# Mutating a minibinder against an ArnR1-like winged helix-turn-helix protein

The target is an ArnR1-like winged helix-turn-helix domain-containing protein from candidate division MSBL1, possibly just one domain of it.

Target sequence: MKLSNQMKKILLALKDEKEENDKVVSGLNVETIATKIEGESVLYRPSWSNKDQLKNKKSVSYRRSLKRLCEEGLVNESTDYVTNRYSLSPKGGEKAEELRTEIQNYVNEWNRFL

Starting binder: SSIEELVEMAKNAVKEIKELYKKEGENIDPDKVKEILEKNGFEARVLEEDDVLYVPARIEEDGEVVADLFIEIDKKEGDIFTIFAIKN

Predicted structure:
């Protein structure tokens, strides 16, 4: 199966979180994952106060990418709590490391032009 | 209500909504989703955009929100995503 760019970014974001936070084993919710990738909060939850609350096609896109990553065995979904949380499987960790190495090699190849 | 009671209310509501989706699929009735949440102690709204139901729900006690439950139902793919937070 070919990974989309968003799926690759999700794997890398989950790997970064795992390395930065050894104590958190339950995983990240979709809002946190999307925020890490986009650099700002992009998933909007409706509020009680009003009119134009919703609509973030990125929310659907991230959730569908997470579903596909789970189906491929690269990401595990936790259902121990009410909140859906996602973490790397061992296979997903290996793939994320492979992706990180590929990016590092690409940067090294092009660095002389920057 | 105790933290344990709030968690149990949220778990039951989400379970019943998942069961409703298994029966109705893409035709899941937003009014029934709201009724399930109300039966489980939540005040809820259901909003729809692009075949996704967005369901903010909350429990208030003495004019204060004590718990928020946010549910998103992707009617086409059948995925249900939740975030639950208890207020201090």
């Amino acid at each position: 199966m070919k990974l989309s760019n968003q799926m690759k970014k999700i794997l890398l974001a989950l790997k970064d979180e795992k390395e930065e936070n050894d104590k958190v084993v339950s995983g990240l919710n979709v809002e946190t994952i999307a925020t890490k990738i986009e650099g700002e909060s992009v998933l909007y939850r409706p509020s009680w106060s009003n009119k134009d609350q919703l609509k973030n096609k990125k929310s659907v896109s991230y959730r569908r990418s997470l579903k596909r990553l789970c189906e491929e065995g690269l990401v595990n979904e936790s259902t121990d709590y009410v909140t859906n949380r996602y973490s790397l499987s061992p296979k997903g960790g290996e793939k994320a490391e492979e992706l990180r190495t590929e990016i590092q090699n690409y940067v090294n190849e092009w660095n002389r032009f920057l | 209500s105790s933290i344990e009671e709030l968690v149990e209310m949220a778990k039951n509501a989400v379970k019943e909504i998942k069961e409703l989706y298994k029966k109705e699929g893409e035709n899941i009735d937003p009014d029934k989703v709201k009724e399930i949440l109300e039966k489980n102690g939540f005040e809820a709204r259901v909003l729809e955009e692009d075949d996704v139901l967005y369901v903010p729900a909350r429990i208030e006690e003495d004019g204060e929100v004590v718990a928020d439950l946010f549910i998103e139902i992707d009617k086409k793919e059948g995925d249900i995503f939740t975030i639950f937070a208890i207020k201090n």

All structures and outcomes here are computed predictions, and none has been tested experimentally.

## Round 1: E43D/I83D

The starting binder is our first reference. Its E43 lies against target W48, while I83, on strand 4, only grazes the target.

The pair is predicted to be neutral and is not kept. D43 still reaches W48. D83 hydrogen-bonds to target N29 but sits near the like-charged target E31, so gain and cost may cancel.

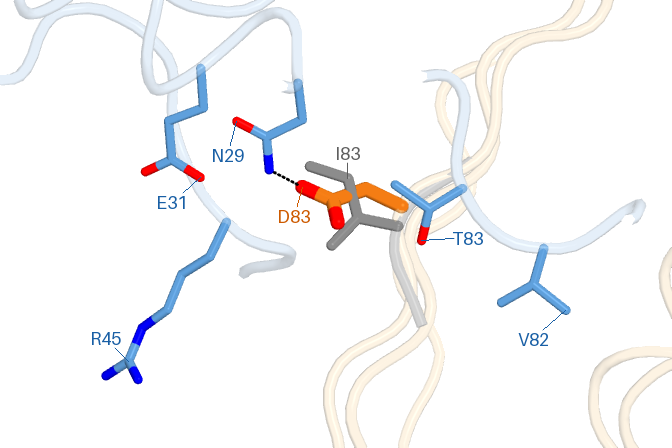
I83D near target N29, E31 and R45, with the old side chain gray, the new one orange and target residues blue. Throughout, dashed lines are the polar contacts of just the one model drawn; the discussion ignores those that don't recur across predictions.

## Round 2: E77R

Binder loop residue E77 forms a salt bridge and a backbone hydrogen bond with target K67.

Computed binding hardly moves, so the reference stands. R77 loses both bonds and faces the positive target R64 and K67. Tolerance of a charge reversal suggests that this salt bridge contributes little.

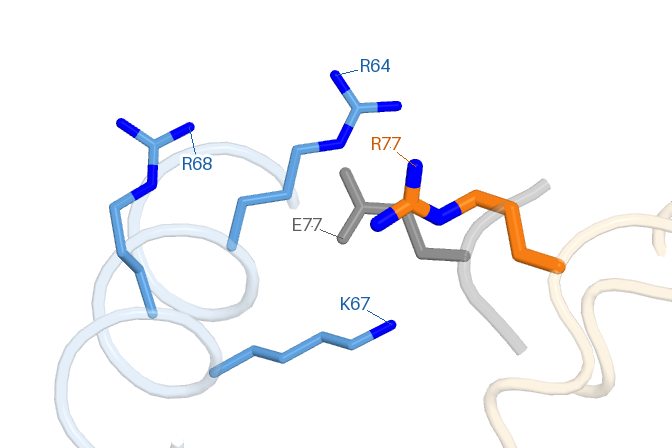
E77R with target R64, K67 and R68.

## Round 3: R58N/T82G

Binder R58, on strand 2, rests against target W48. Binder T82, on strand 4, hydrogen-bonds to target V82 and N84, including a link between backbones.

Predicted affinity is lower, and both mutations are dropped. The binder cannot be placed reliably. Glycine might loosen the strand that pairs with the target, but R58N could equally be responsible.

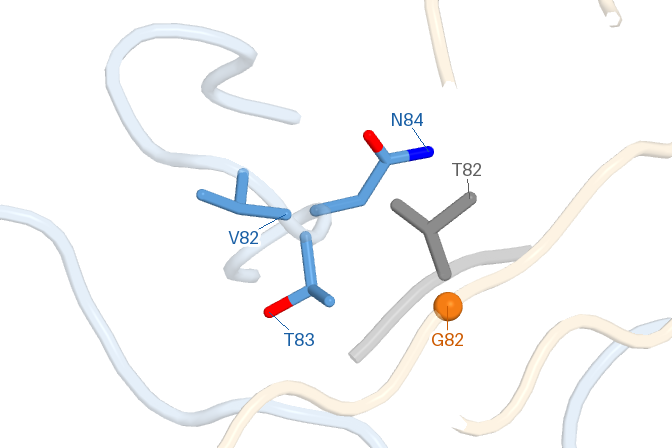
T82G with target V82, T83 and N84.

## Round 4: A57Y/I83Q

Binder A57, on strand 2, has no consistent target contact, and I83 has only marginal ones.

The modelled interface deteriorates, and the reference stays. No dependable binding mode emerges. Since position 83 already tolerated a polar residue, the bulky tyrosine is the likelier culprit, perhaps by disturbing the binder's fold.

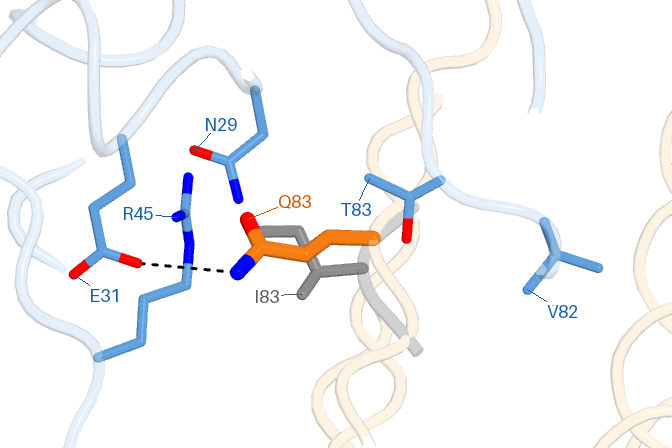
I83Q near target N29, E31 and R45.

## Round 5: P56K/E77Q

Binder P56, on strand 2, touches target P46, and E77 has its salt bridge to target K67.

Predicted affinity is essentially unchanged, so neither is adopted. K56 hydrogen-bonds to the backbone of target R45 and S47 and reaches target W48 and L54. Q77 keeps a hydrogen bond to K67. Extra contacts do not guarantee a gain.

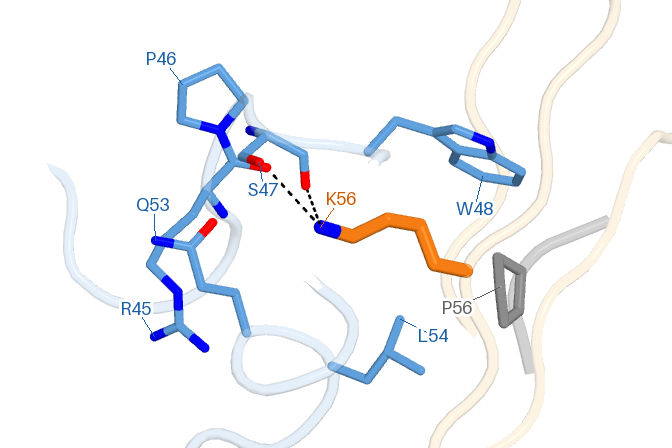
P56K with target R45, P46, S47, W48 and L54.

## Round 6: F81E

On binder strand 4, F81 leans against target R63.

The modelled interaction gets much stronger, and F81E enters the reference. E81 fits among target V30, R63, N84 and Y86 and hydrogen-bonds to Y86, while binder D74 gains a salt bridge to R63. Glutamate probably suits this spot because it offers the tyrosine hydroxyl an acceptor and puts negative charge beside an arginine, neither of which phenylalanine can do.

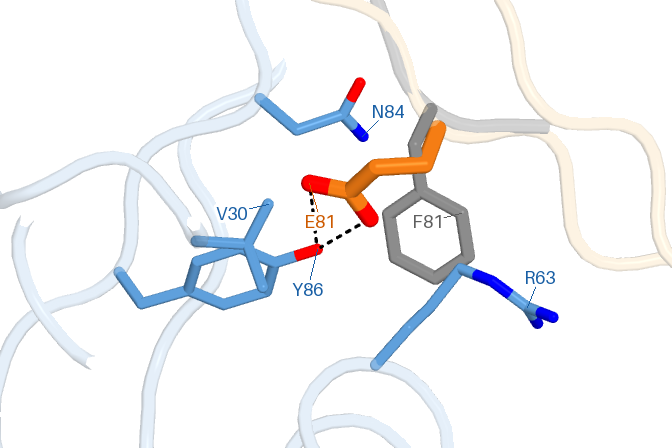
F81E with target V30, R63, N84 and Y86.

## Round 7: R45S/D74Y/T82L/I83Y

Binder R45, on strand 1, contacts target S47 and W48, and D74, on strand 3, forms salt bridges with target R63 and R64. Binder T82 bonds to target V82 and N84, while I83 remains peripheral.

Together these are predicted to be neutral, and the reference is retained. S45 nearly loses contact, Y74 lies against both arginines, and Y83 hydrogen-bonds to target R45. L82 preserves the backbone bonds to N84, suggesting that these matter more than the threonine hydroxyl.

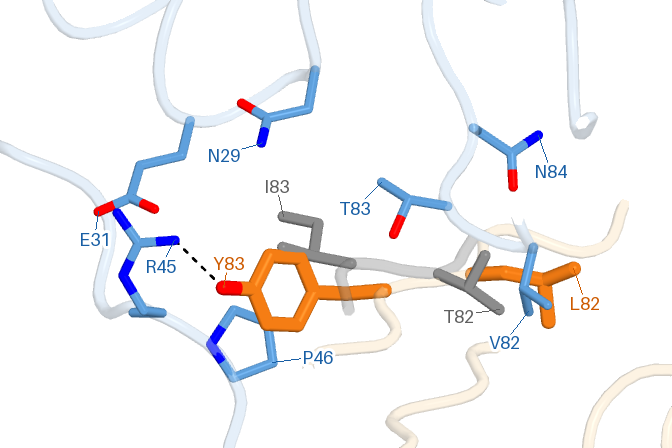
T82L and I83Y with target R45, P46, V82 and N84.

## Round 8: E81D/I83D

Binder E81 sits among target V30, R63, N84 and Y86, and its neighbour I83 skims the surface.

Computed binding goes down, so the pair is discarded. D81 still hydrogen-bonds to Y86 but no longer nestles against it or V30. D83 bonds to target N29, T83 and R45, though close to the acidic target E31. As I83D was tolerated earlier, the shorter reach at 81 is the more probable cause.

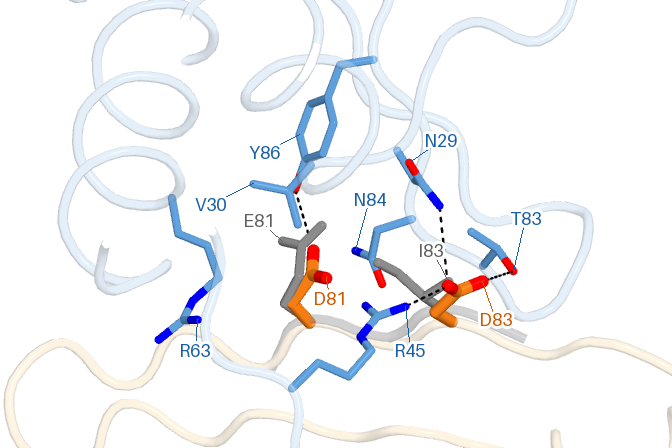
E81D and I83D with target N29, V30, R45, R63 and Y86.

## Round 9: D74P/D79G

Binder D74 forms salt bridges with target R63 and R64, and D79, on strand 4, with target R63 and K67.

The modelled interaction gets weaker, leaving the reference in place. P74 merely touches R63, G79 makes little contact, and binder E77 loses its bridge to K67. Removing two acids from this basic helix plausibly hurts, although proline and glycine may also distort the strands.

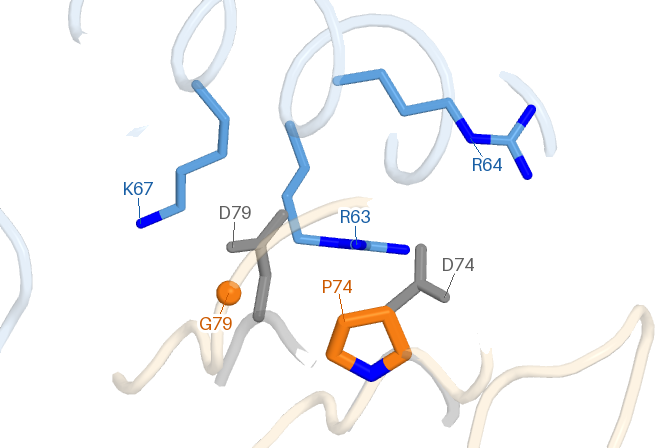
D79G and D74P with target R63, R64 and K67.

## Round 10: D74M/F84Y

Binder D74 pairs with target R63 and R64. Binder F84, on strand 4, lies against target V82 and makes a backbone hydrogen bond to target T83.

These are predicted to be strongly deleterious and are not kept. The complex is too uncertain to read contacts from. Position 74 lost its charge without net harm in round 7, which casts some suspicion on the added hydroxyl at 84.

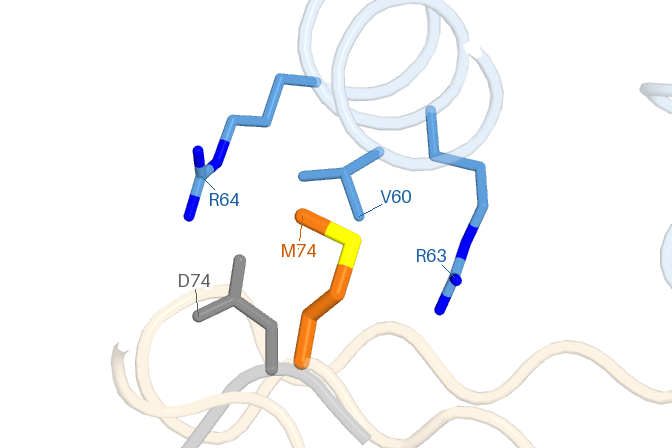
D74M with target V60, R63 and R64.

## Round 11: Y54F/D62G

Binder Y54, on strand 2, touches target V60. Binder D62 is in a loop with no lasting target contact.

The modelled interface improves, and both mutations join the reference. F54 contacts target N56 as well as V60, while G62 stays off the target. A ring without a hydroxyl may suit the valine better, or glycine may ease the loop; the two effects are not separated.

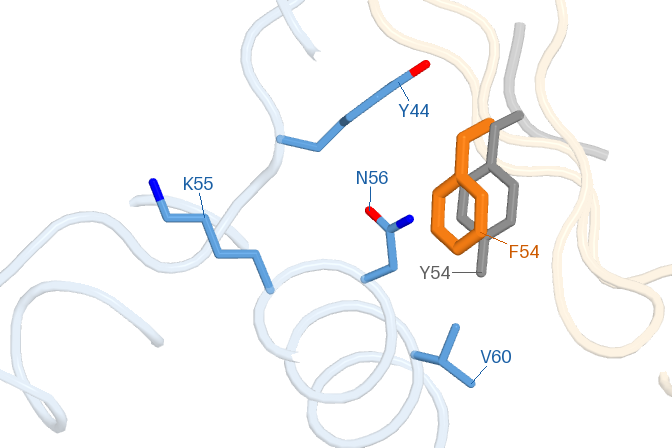
Y54F with target Y44, N56 and V60.

## Round 12: E49D/P56D/F70Y/I80V

Binder E49, on strand 1, touches target K51 and hydrogen-bonds to target N56. Binder P56 meets target P46, F70 on strand 3 meets target Y44, and I80 just brushes target N84.

Predicted affinity is higher, and all four are carried forward. D49 bonds to target Y44 and K57, and D56 to target R45 and W48. Y70 lies along target L43 and R45, while V80 stays marginal. New salt bridges to K57 and R45 could contribute, but no single mutation can be credited.

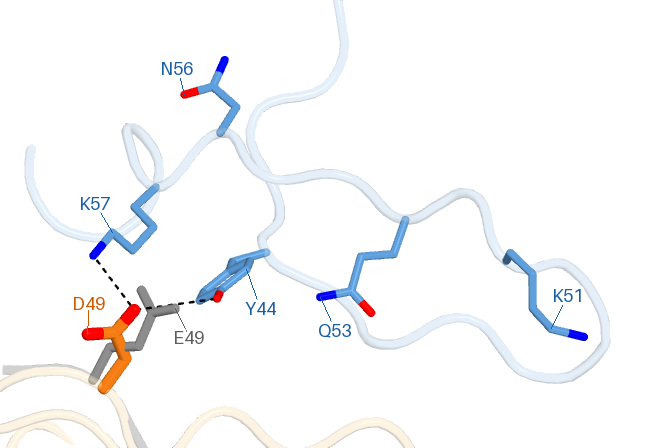
E49D with target Y44, K51, N56 and K57.

## Round 13: K15E

K15, on binder helix 1, makes no persistent contact with the target.

Computed binding stays about level, so K15 remains. E15 makes no such contact either, and its charge is probably too remote to matter.

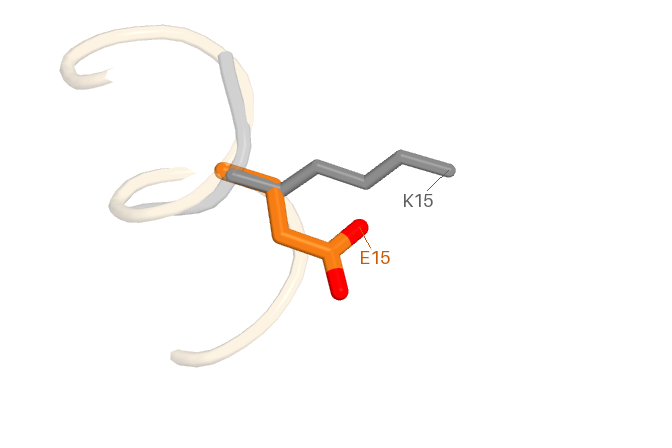
K15E, with no target residue close enough to draw.

## Round 14: A44N/F54M/A57L/E77I

Binder A44, on strand 1, and A57 both graze target W48. Binder F54 contacts target Y44, K57 and V60, and E77 rests against target R64.

The modelled interface deteriorates sharply, and the set is rejected. No reliable placement is found. Losing the ring at 54 or crowding the two alanine sites could explain it. Both variants that enlarge A57 fare poorly, though neither isolates that change.

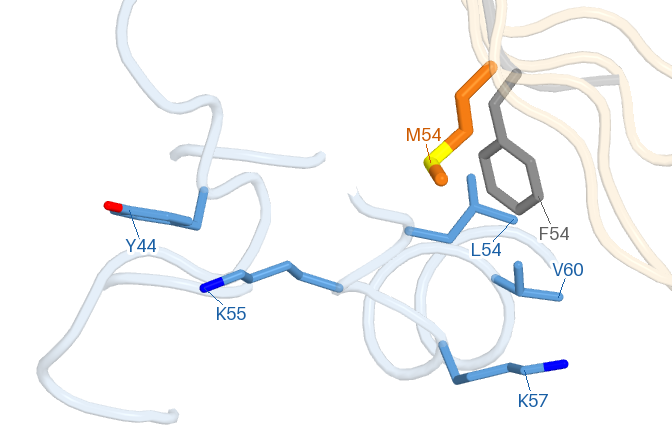
F54M with target Y44, K57 and V60.

## Round 15: A10R/R45Y/R58E/E81K

Binder A10, on helix 1, touches target V82. Binder R45 and R58 both contact target W48, and E81 occupies its site by target R63 and Y86.

Computed binding goes down steeply, and the reference holds. The binder docks differently: R10 loses contact, Y45 and E58 move to the target helix around R64, and K81 ends up by target W48 and Q53. Repulsion between lysine and R63 is a plausible trigger, although the other mutations may share the blame.

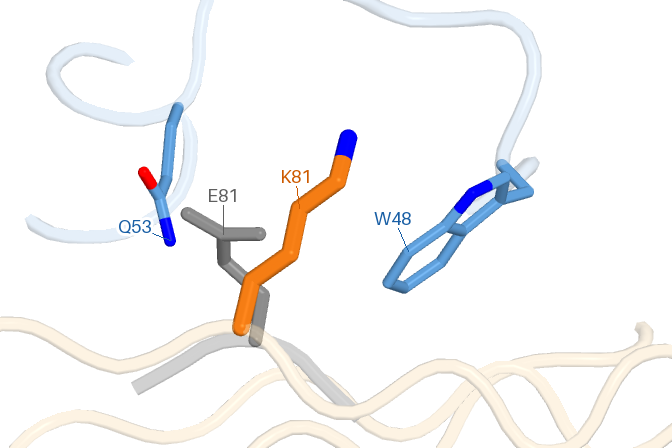
E81K with target W48 and Q53, the old binder overlaid on the new pose.

## Round 16: D56Y

Binder D56 forms a salt bridge with target R45, hydrogen-bonds to target W48 and touches target P46.

The swap is predicted to be neutral, so D56 stays. Y56 retains only the P46 contact. Apparently the aspartate's bonds are dispensable, which argues against them as the main source of the gain in round 12.

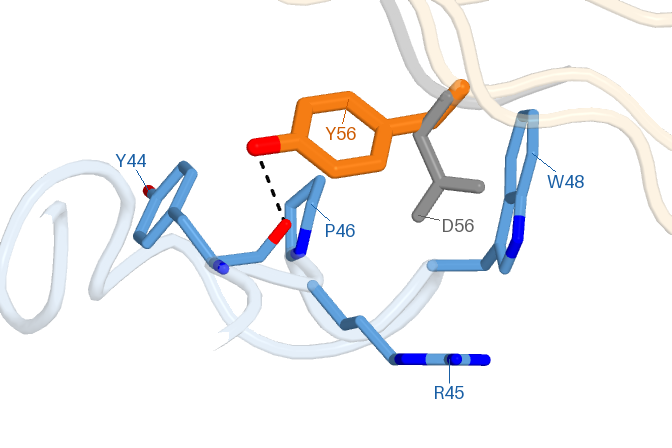
D56Y with target R45, P46 and W48.

## Round 17: D50G/E72L

Binder loop residue D50 forms a salt bridge with target K57. Binder E72, on strand 3, hydrogen-bonds to target S59 and pairs with target R63.

The modelled interaction gets stronger, making this the new reference. G50 loses contact, while L72 settles against target Y44, S59 and V60. Covering that largely nonpolar patch may outweigh the lost salt bridges, though glycine could also help the loop.

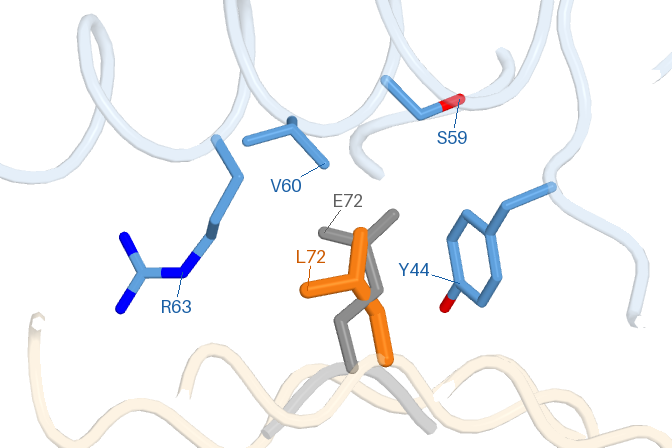
E72L with target Y44, S59, V60 and R63.

## Round 18: L72Y

Binder L72 sits against target Y44, S59 and V60.

Predicted affinity is far lower, and leucine is retained. Y72 contacts target V60 and R63 but loses Y44 and S59, and binder R45 and L47 lose contact with target P46. The ring seems too large for the space that leucine fills.

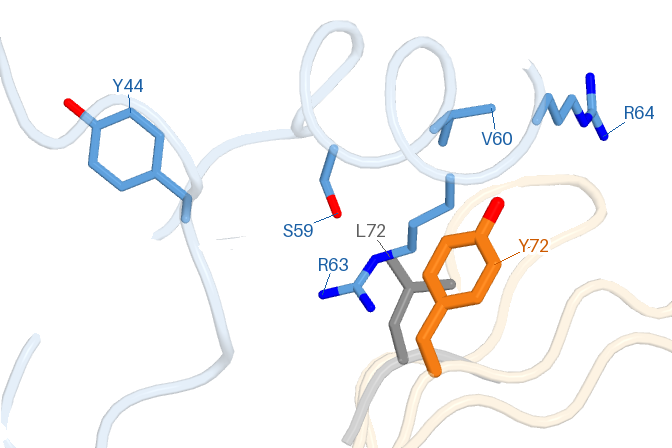
L72Y with target Y44, S59, V60 and R63.

## Round 19: D74Y/F84K

Binder D74 forms a salt bridge with target R64, while F84 contacts target V82 and T83.

The pair is predicted to be highly deleterious and is dropped. The binder shifts, Y74 lies against target V60 and R63, and K84 loses V82 and the backbone bond to T83. D74Y was part of a neutral set in round 7, so F84K is the stronger suspect, although the background has since changed.

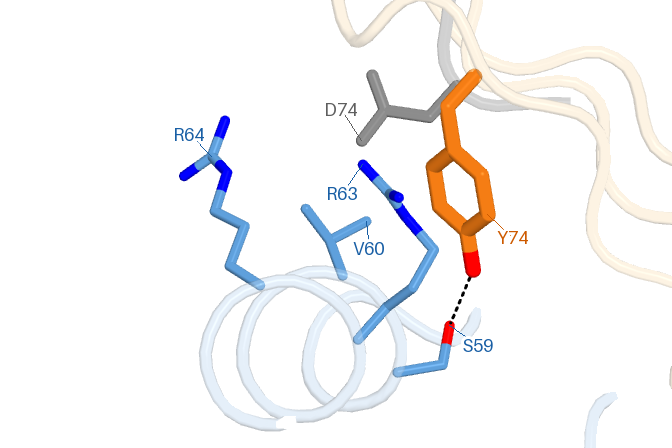
D74Y with target V60, R63 and R64.

## The resulting design

The best design comes from round 17 and carries E49D/D50G/Y54F/P56D/D62G/F70Y/E72L/I80V/F81E. Its predicted affinity is far higher than the starting binder's, and its interface is modelled with confidence.

Final sequence: SSIEELVEMAKNAVKEIKELYKKEGENIDPDKVKEILEKNGFEARVLEDGDVLFVDARIEEGGEVVADLYILIDKKEGDVETIFAIKN

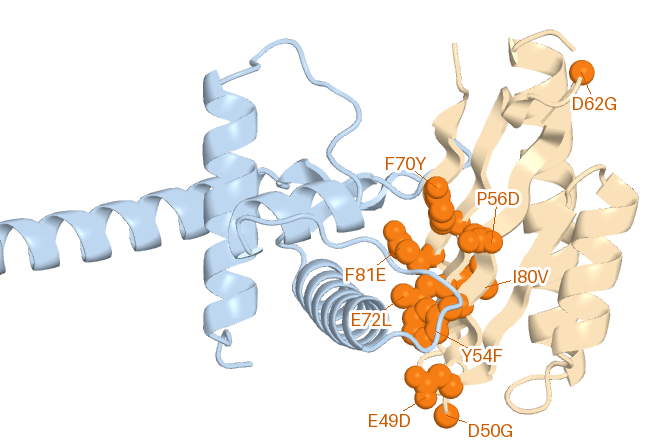
The final complex, with the target pale blue, the binder pale orange and side chains that differ from the start as orange spheres.

## What this target wants

The predictions most clearly favor glutamate at binder position 81, where it finally bonds to target Y44, R63 and Y86. It is the only gain traced to a single mutation, and variants with aspartate or lysine there do worse. Further along that strand, they favor preserving the backbone pairing of binder 82 with target N84 and keeping binder F84 against target V82.

Around target Y44 and V60, the predictions favor closely fitting nonpolar residues: phenylalanine at binder 54 and leucine at 72, with binder Y70 along the adjoining target loop. The basic target helix bearing R63, R64 and K67 appears to prefer acidic partners at binder 74 and 79, although individual salt bridges are often expendable. Binder positions 15, 56, 77 and 83 each tolerate substitution.

The clearest thing to avoid is tyrosine at binder 72. On weaker evidence from combined mutations, the predictions also disfavor positive charge at 81, replacing F84, enlarging A57, and putting glycine or proline into the contacting strands.